The target is a thioredoxin domain-containing protein from Leptospira: MKQYTIRTLISIFIFALLQCGSGIELTELPIGGNIEAIDKTGTKVNLQSFPEPVLLVFFGYTYCPDFCPNTFAKIKAATEGLSSLEKNHFRVIFVSIDPERDSTETVNKYVQFYIPNASGFSFDLATTNQIVKQYAAYVEKTKDGLSFDHSTYVYVLDSKRKTRKLIKSTDPKEVITKTIQALSGNSVQSK

The starting antibody Fv, numbered sequentially along its heavy (H:) and light (L:) chains: VH: QVQLVQSGAEVKKPGASVKVSCKASGYTFRAFPINWMRQAPGQGLEWMGWILPVLGNTTYADKFQGRVTFTLDTSISTAYMELSRLRSDDTAVYYCARLVFLGPDGDYETIWGQGTLVTVSS VL: DVVMTQSPLSLPVTLGQPASISCRSSQSLLNVDGINLLHWYLQKPGQSPQLLIYEASNRASGVPDRFSGSGSGTDFTLKISRVEAEDVGVYYCMQSRQARRTFGQGTKLEIK

Predicted structure:
């Protein structure tokens, strides 16, 4: 199994930011992208079918005590100052890494509690592993078997579902705000 | 303005149960886990478990599995910890807390309840 | 469970002098993102614990800069550059790397 380290992606990202000088770097990244798969209810999932020009993809699980709620709180804080029009331009996509405990129904209720404009998905283990690999994410169950050591990035997809940015858990919320606005403005204004 | 306010001190006999309440205010109650800790007299802090209020998911420390139950009343933003079959060595101050969480300003914060003394004696 | 071992357990210090507290974990607290999930709390006499340092080295809001945290993996240190009377209390490290959190035994800091 080929896994790319997040450190390699971070290094590339820092280089691009230094070169641009004034704005959010939105270079198309070679990881992530569209998800097309069958969830645990047998329903076909395709991220291209969502109308929003910006998707915020996040990996987690419903037993996550801190990283998931903290990420949702940051996304909520970053987006509450957006205009009504801008708020319709993004959707949060939450992908469970814990298919043993998480059903699609449970994950949907979970994520929609935090972010009303959100969709949650749980896939079987094989599909989950494929998506995790596609996103160059890391997932490992902890020694006590109750939680996961997992990538906490927010992957930002554009209207063509290309990954344009990885937002770290340590990045300020303004990075989320500016990224949504940059990708929304390009989509809406370009006709 | 985030607060966790706990119920008052209790005196119990061995074999009884105790139920400590923890009322939250100043934030969306269901958004974050509530952790429970205790501290016996002259002793250190001991983590008992947590509850995630969105779905009611619980995790208990091994030591308390089978004796402790966490519950919620979301209509009044209140978490409960019930410890059964009390022994004298359960005498402690019991705390609820949000241990480490991202605050509205983007800084990491914590909030602890004021503590509830439970005395178990004959 | 992750065992957290603090030393010393008792720390008498003269006002104005430095203090150092060690915390060792039975397993690495470093997560996949390179973050050490180790936190320091102070419990002043008669009070609930308060957060001093989160994620090994970051001071919580309102914590004086005489407090600093360092370390990675299994070995962590809390330092106070100049102890003040208000620093009296019991210091705890706590790990959040595992779902089941664990605390160190505590280090009681007293003024000589």
């Amino acid at each position: 199994m080929k896994q790319y380290t997040i450190r390699t992606l971070i290094s590339i990202f820092i280089f691009a930011l230094l070169q641009c000088g004034s704005g959010i770097e939105l270079t198309e990244l070679p990881i992530g992208g569209n998800i097309e798969a069958i969830d645990k209810t047998g329903t076909k999932v395709n991220l291209q079918s969502f109308p929003e020009p910006v998707l915020l993809v996040f990996f987690g699980y419903t037993y996550c005590p801190d990283f998931c709620p903290n990420t949702f709180a940051k996304i909520k804080a970053a987006t509450e100052g957006l205009s009504s029009l801008e708020k319709n331009h993004f959707r949060v996509i939450f992908v469970s890494i814990d298919p043993e405990r998480d059903s699609t129904e449970t994950v949907n209720k979970y994520v929609q509690f935090y972010i009303p404009n959100a969709s949650g998905f749980s896939f079987d283990l094989a599909t989950t592993n494929q998506i995790v690999k596609q996103y160059a994410a890391y997932v490992e169950k902890t020694k006590d078997g109750l939680s996961f050591d997992h990538s906490t990035y927010v992957y930002v997809l554009d209207s063509k579902r290309k990954t344009r940015k990885l937002i770290k858990s340590t990045d300020p919320k303004e990075v989320i705000t500016k990224t949504i606005q940059a990708l929304s403005g390009n989509s809406v204004q370009s006709k | 303005q985030v607060q966790l306010v706990q119920s008052g001190a209790e005196v119990k006999k061995p074999g009884a149960s105790v139920k400590v309440s923890c009322k939250a205010s100043g934030y969306t109650f269901r958004a974050f886990p509530i952790n429970w800790m205790r501290q016996a007299p002259g002793q250190g802090l001991e983590w008992m478990g947590w509850i995630l209020p969105v779905l009611g998911n619980t995790t208990y420390a091994d030591k308390f599995q089978g004796r402790v139950t966490f519950t919620l009343d979301t209509s009044i933003s209140t978490a409960y910890m019930e410890l059964s079959r009390l022994r004298s060595d359960d005498t402690a101050v019991y705390y609820c807390a949000r241990l480490v969480f991202l605050g509205p300003d983007g800084d990491y914060e914590t909030i602890w309840g004021q503590g509830t003394l439970v005395t178990v004696s004959s | 469970d992750v065992v957290m071992t603090q030393s010393p357990l008792s720390l008498p210090v003269t006002l104005g002098q430095p203090a150092s507290i060690s915390c060792r974990s039975s397993q690495s607290l470093l997560n996949v993102d390179g973050i050490n999930l180790l936190h320091w709390y102070l419990q002043k006499p008669g009070q609930s614990p308060q957060l001093l340092i989160y994620e090994a080295s970051n001071r919580a809001s309102g914590v004086p800069d005489r407090f600093s945290g360092s370390g990675s993996g299994t070995d962590f240190t809390l330092k106070i550059s100049r102890v003040e009377a208000e620093d009296v209390g019991v210091y705890y490290c706590m790990q959040s790397r595992q779902a089941r959190r664990t605390f160190g035994q505590g280090t009681k800091l007293e003024i000589k």

All structures and outcomes here are computational predictions, not measurements.

The first step is H:G106L, in CDR-H3, and against the starting design its predicted binding is stronger. The glycine has no steady contact, while the leucine rests against K74 of the target (target residues carry no prefix). Nearby, H:D105 gains a backbone hydrogen bond to K173 and H:Y108 meets A73, although H:L102 loses its backbone hydrogen bond to N70 and its contact with K74. Leucine plausibly helps by covering the nonpolar stem of the lysine, though the loop's other changes may contribute. This variant becomes the template, the best design so far, on which further mutations are made.

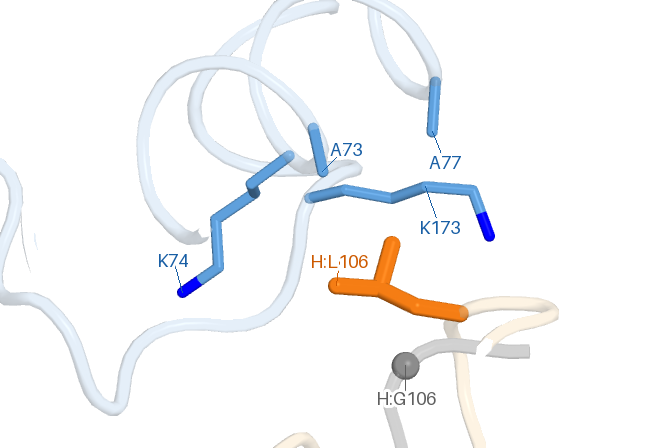
H:G106L beside target residues A73, K74, A77 and K173, with the old side chain in gray, the new one in orange and the target's residues in blue. In every panel, a dashed line is a polar contact in that particular model; the text counts only contacts that most of the models share.

With H:L106Y at the same position, the modelled complex seems about as tightly bound as the template. Tyrosine keeps the K74 contact and extends to A77 and K173. Elsewhere, H:F101 picks up D66, while H:L52 lets go of Y63 and P65. The gains and losses may offset each other, and the template keeps its leucine.

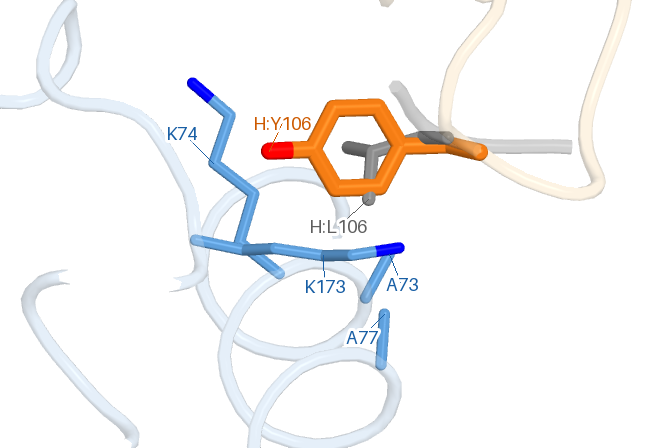
H:L106Y with target residues A73, K74, A77 and K173.

H:V54W, in CDR-H2, leaves the antibody a weaker predicted binder. Valine sits against an aromatic cluster formed by Y110, F113 and Y114. Tryptophan still touches Y110 and F113, but trades Y114 for K109, and neighboring H:L55 loses its own contact with Y110. The likely explanation is that a compact hydrophobic side chain fits among these rings, while the bulky indole cannot settle in the same place. Valine stays.

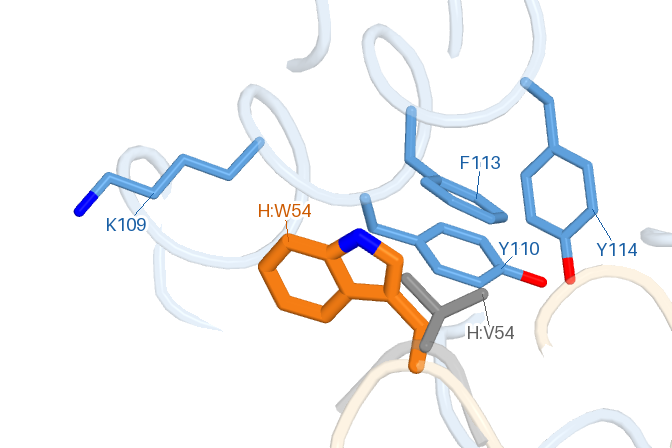
H:V54W with K109, Y110, F113 and Y114 of the target.

Following L:N31R in CDR-L1, the antibody is predicted to bind about as strongly as before. Asparagine only grazes D149, and arginine lies against T152 instead, forming no salt bridge with the aspartate despite its positive charge. L:D33 meanwhile gains a hydrogen bond to S169 and loses one to the backbone of T152. This looks like an even exchange of polar contacts, and the template is unchanged.

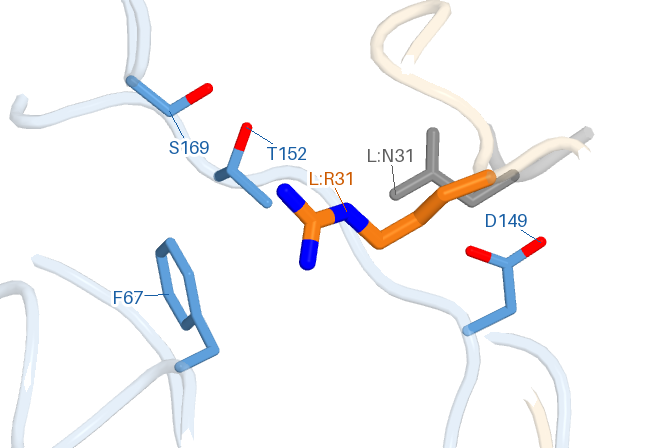
L:N31R near target residues F67, D149, T152 and S169.

The next step pairs H:P33A in CDR-H1 with H:N57H in CDR-H2, and our model suggests that together they enhance recognition of the target. Proline lies against P65, which the smaller alanine hardly reaches. Histidine gives up the asparagine's hydrogen bond to the T62 backbone, but still hydrogen bonds to that residue's side chain, and now presses against T62 as well as Y63. In CDR-H3, H:L106 takes over the A73 contact from H:Y108.

A ring that can both hydrogen bond and offer a flat face seems well suited to a threonine beside a tyrosine. Neither mutation is tested alone, however, so the credit belongs to the pair. Both enter the template.

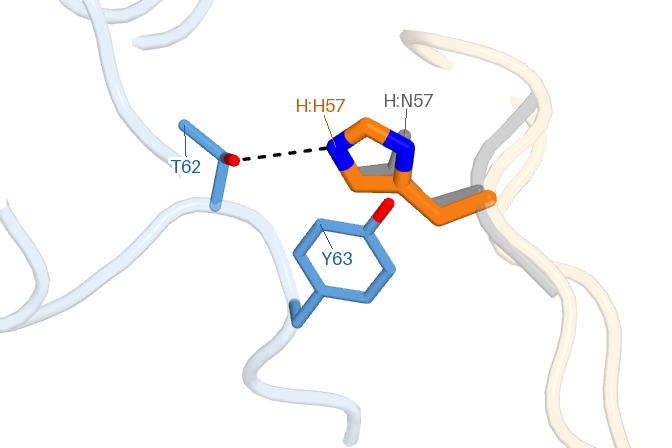
H:N57H beside target residues T62 and Y63.

L:Q98K, in CDR-L3, is roughly equivalent to the new template in computed binding. Glutamine hydrogen bonds to T142, whereas lysine only brushes T142 and D149. The backbone hydrogen bonds from L:V32 to D149 and from L:A99 to D144 also disappear, and A73 passes from H:L106 back to H:Y108. The contacts do not explain why these losses cost so little. Glutamine is retained.

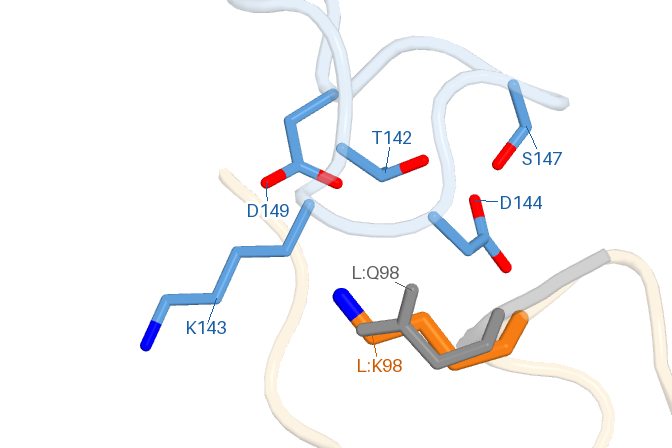
L:Q98K with T142, K143, D144, S147 and D149 of the target.

With H:H57R in CDR-H2 and H:L102I in CDR-H3, the predicted complex seems about as tightly bound. Arginine preserves the hydrogen bond to T62 and the contact with Y63, though it lacks the histidine's close fit against T62. Isoleucine meets N70 just as leucine does, and H:Y108 regains A73. Each replacement appears to do most of its predecessor's job, and neither is carried forward.

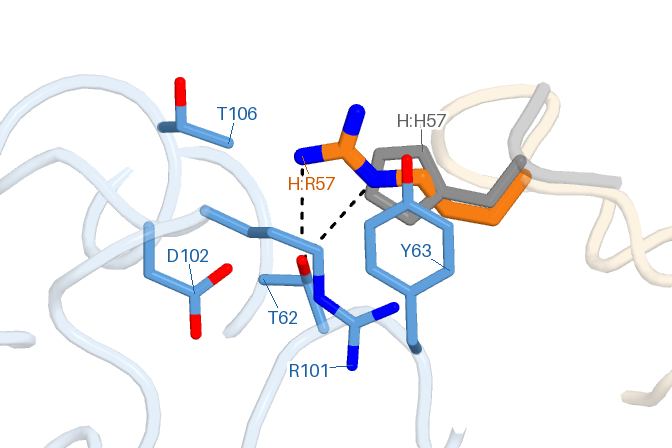
H:H57R with the target's T62, Y63, R101, D102 and T106.

L:R101N, in CDR-L3, leaves the antibody an equally good binder, or nearly so, in the prediction. Arginine forms a salt bridge with D66, and asparagine has no lasting contact with the target. A73 again switches from H:L106 to H:Y108. Salt bridges often contribute less than they seem to, because both charges must shed water to pair up, and that may be the case here. The template keeps arginine.

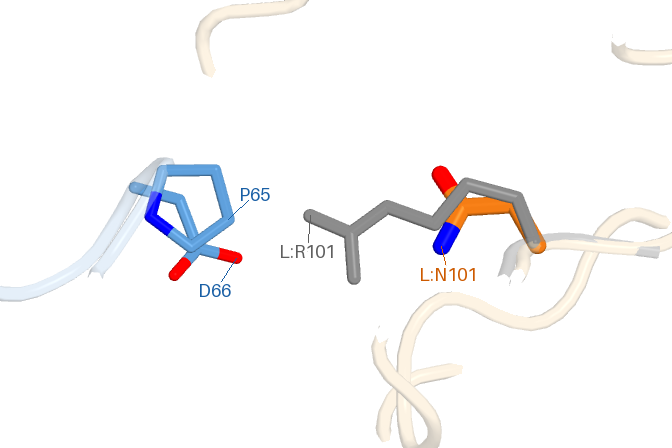
L:R101N near target residues P65 and D66.

Following H:Y108W in CDR-H3, the antibody is expected to bind much as before. Both tyrosine and tryptophan only skim A73, and in the light chain L:D33 fits less closely against T152. The larger ring finds no additional target surface, which suggests that this position lies at the rim of the interface. The mutation is set aside.

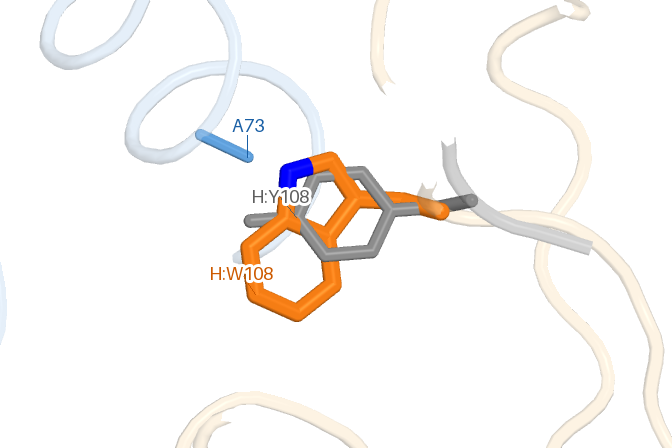
H:Y108W beside A73 of the target.

Our model suggests that L:R97F, in CDR-L3, improves recognition of the target. Arginine lies against D149 and forms a salt bridge with it. Phenylalanine gives up the charge pairing, but stays against D149 and also covers T142. Elsewhere, H:Y108 gains A73, and L:D33 loses its close fit against T152.

One reading is that this spot rewards surface coverage more than charge: a rigid ring can lie over a threonine without the cost of dehydrating and ordering a long, charged side chain. L:R97F joins the template.

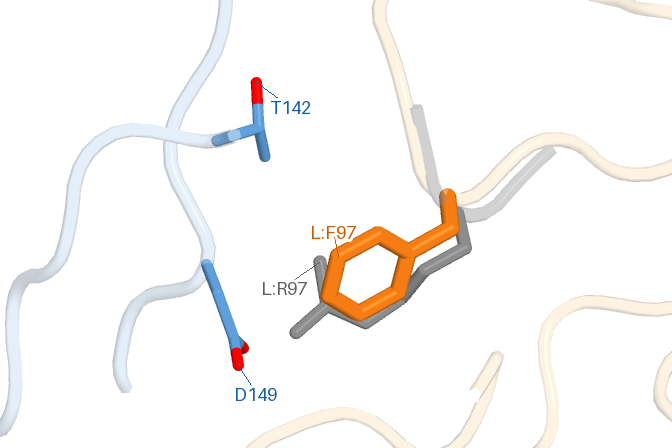
L:R97F with target residues T142 and D149.

Combining H:V54W in CDR-H2 with L:R101G in CDR-L3 gives far weaker predicted binding than the template. Tryptophan again exchanges Y114 for K109, and glycine removes the salt bridge to D66. On earlier templates, H:V54W was harmful alone, while losing that salt bridge through L:R101N was tolerated. Glycine might add to the damage by loosening its loop, but it is never tested alone, so the large drop cannot be divided between the mutations. Neither is kept.

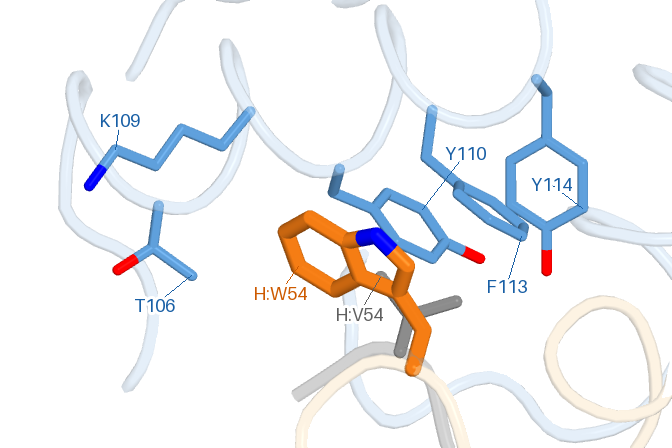
H:V54W with target residues T106, K109, Y110, F113 and Y114.

With L:Q98N in CDR-L3, the modelled complex seems about as tightly bound as before. In the current template, glutamine leans on D144, and the shorter asparagine does the same. Together with the earlier lysine result, this suggests a position that accepts a range of polar side chains. The template stays as it is.

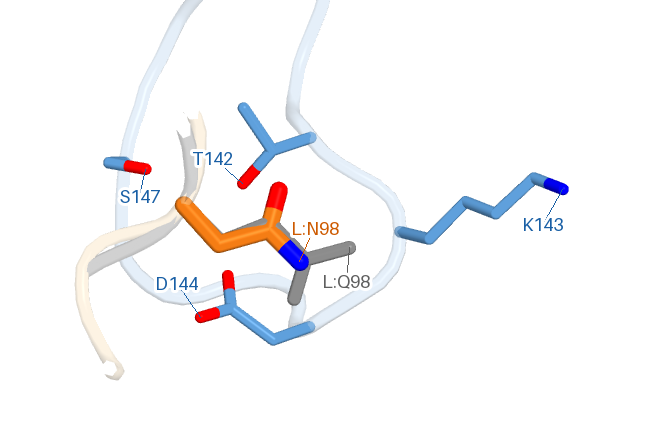
L:Q98N near T142, K143, D144 and S147 of the target.

H:L52I, in CDR-H2, yields a binder predicted to be about equally good. Leucine contacts Y63 and P65, and isoleucine adds C64 between them. H:A33 also settles against P65, but H:V54 loses Y114. Moving the branch point of the side chain seems to redistribute the hydrophobic contacts without improving them overall, so leucine remains.

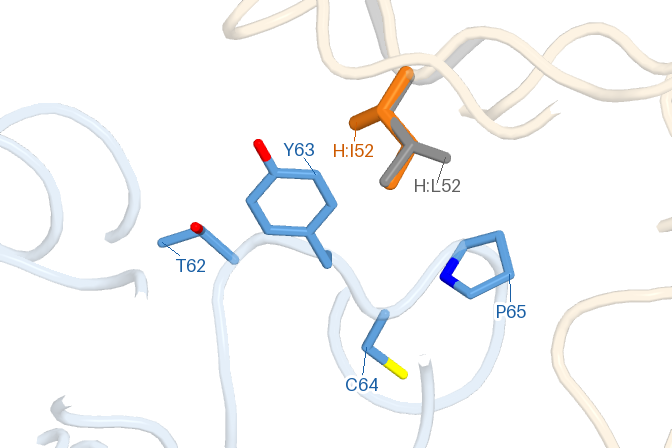
H:L52I beside target residues T62, Y63, C64 and P65.

Following L:L30D in CDR-L1, computed binding is about as strong as before. Leucine makes no consistent contact with the target, and aspartate comes only just within reach of D149. Like charges could repel, but these are probably too loosely associated for that to matter. The mutation is not adopted.

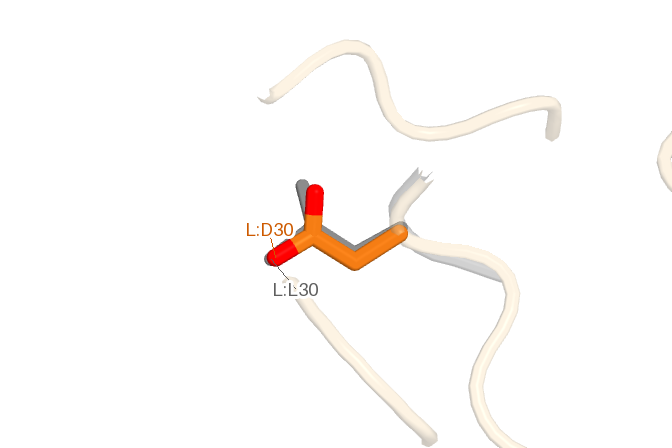
L:L30D, with no target residue close enough to be drawn.

Our model suggests that H:L102I, now on its own in CDR-H3, has little effect on recognition of the target. Leucine and isoleucine both rest on N70, and the surrounding contacts hold. This agrees with the earlier paired step and implies that the exact branching matters little here. The template keeps leucine.

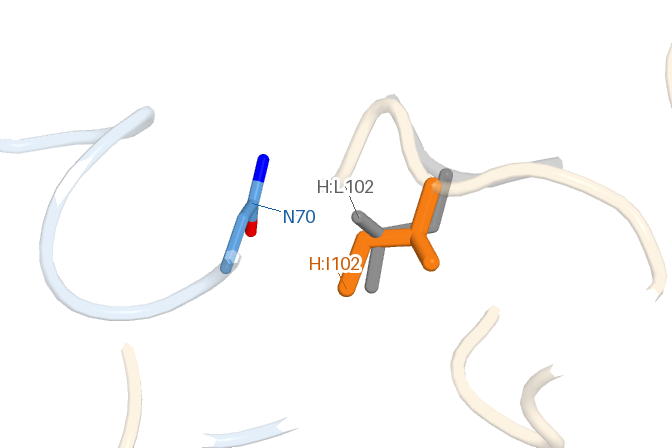
H:L102I beside N70 of the target.

L:R100L, in CDR-L3, is about level with the template in predicted binding. The hydrogen bond to D144 comes from this residue's backbone and survives the swap, as does the contact with L146. Leucine also leans on D144, and L:I35 reaches T170. The arginine's charge therefore looks dispensable, but the added contacts bring no clear benefit, and the template is unchanged.

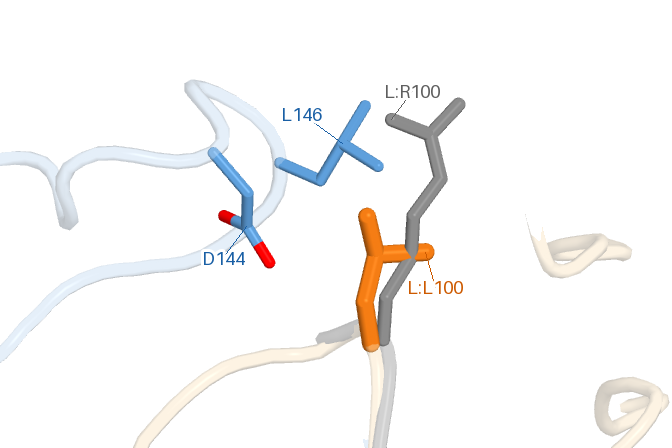
L:R100L with target residues D144 and L146.

With H:L102D in CDR-H3, the modelled complex seems about as tightly bound as the template. Aspartate sits against N70 as leucine does. H:L106 also gains N70, while H:D105 loses its backbone hydrogen bond to K173. Since leucine, isoleucine and aspartate perform alike, contact with this polar target residue apparently does not require a hydrophobic partner. Leucine stays.

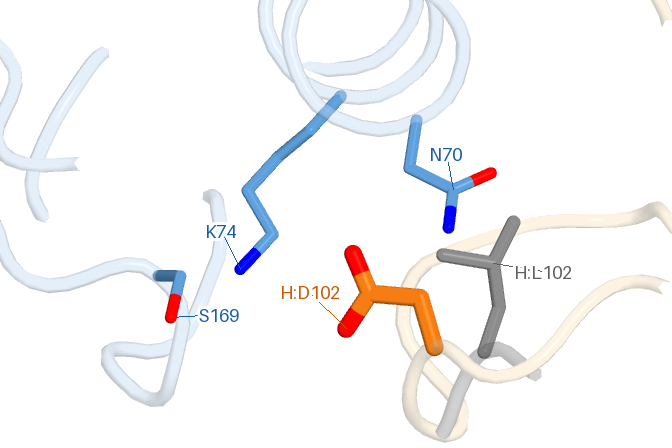
H:L102D near target residues N70, K74 and S169.

The best design of the series carries H:P33A, H:N57H, H:G106L and L:R97F. Its predicted binding is far better than that of the starting design, and its interface is modelled with confidence.

Its sequence is: VH: QVQLVQSGAEVKKPGASVKVSCKASGYTFRAFAINWMRQAPGQGLEWMGWILPVLGHTTYADKFQGRVTFTLDTSISTAYMELSRLRSDDTAVYYCARLVFLGPDLDYETIWGQGTLVTVSS VL: DVVMTQSPLSLPVTLGQPASISCRSSQSLLNVDGINLLHWYLQKPGQSPQLLIYEASNRASGVPDRFSGSGSGTDFTLKISRVEAEDVGVYYCMQSFQARRTFGQGTKLEIK

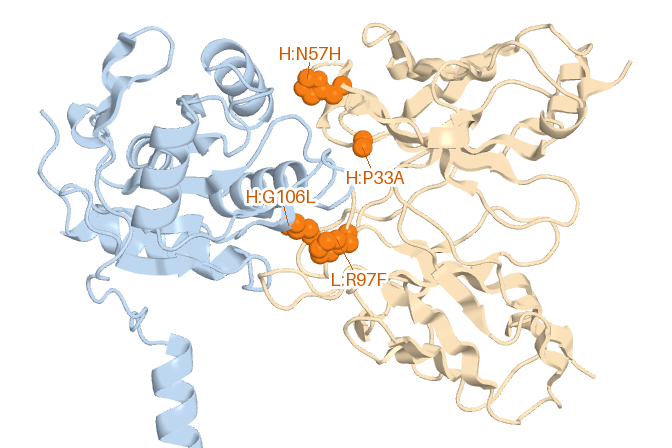
The whole final complex, with the target in pale blue, the binder in pale orange and the side chains that differ from the start as orange spheres.

Against this target, the predictions favor a heavy chain that brings well-fitted, mostly hydrophobic side chains. H:W50, H:L52 and H:L55 cover the loop around T62, Y63 and P65, with isoleucine also acceptable in place of H:L52. Beside them, H:H57 combines a hydrogen bond with ring contact, and is favored together with the small H:A33. The aromatic cluster of Y110, F113 and Y114 suits the compact H:V54, supported by H:R30 and the backbone of H:A31. At the helix bearing A73 and K74, H:106 does better with a substantial side chain than with glycine, and leucine serves as well as tyrosine.

In the light chain, the predictions favor phenylalanine over arginine at L:97, against T142 and D149. Around it, L:V32, L:A99 and L:R100 hold the target's D144 to D149 stretch through backbone hydrogen bonds, while L:D33 hydrogen bonds to T152 and L:L37 covers F67. The substitutions tried at H:102, H:108, L:30, L:31, L:98 and L:100 make little difference, and neither extra contacts nor salt bridges reliably improve predicted binding. The main thing to avoid is the bulk of tryptophan at H:54, especially in combination with glycine at L:101.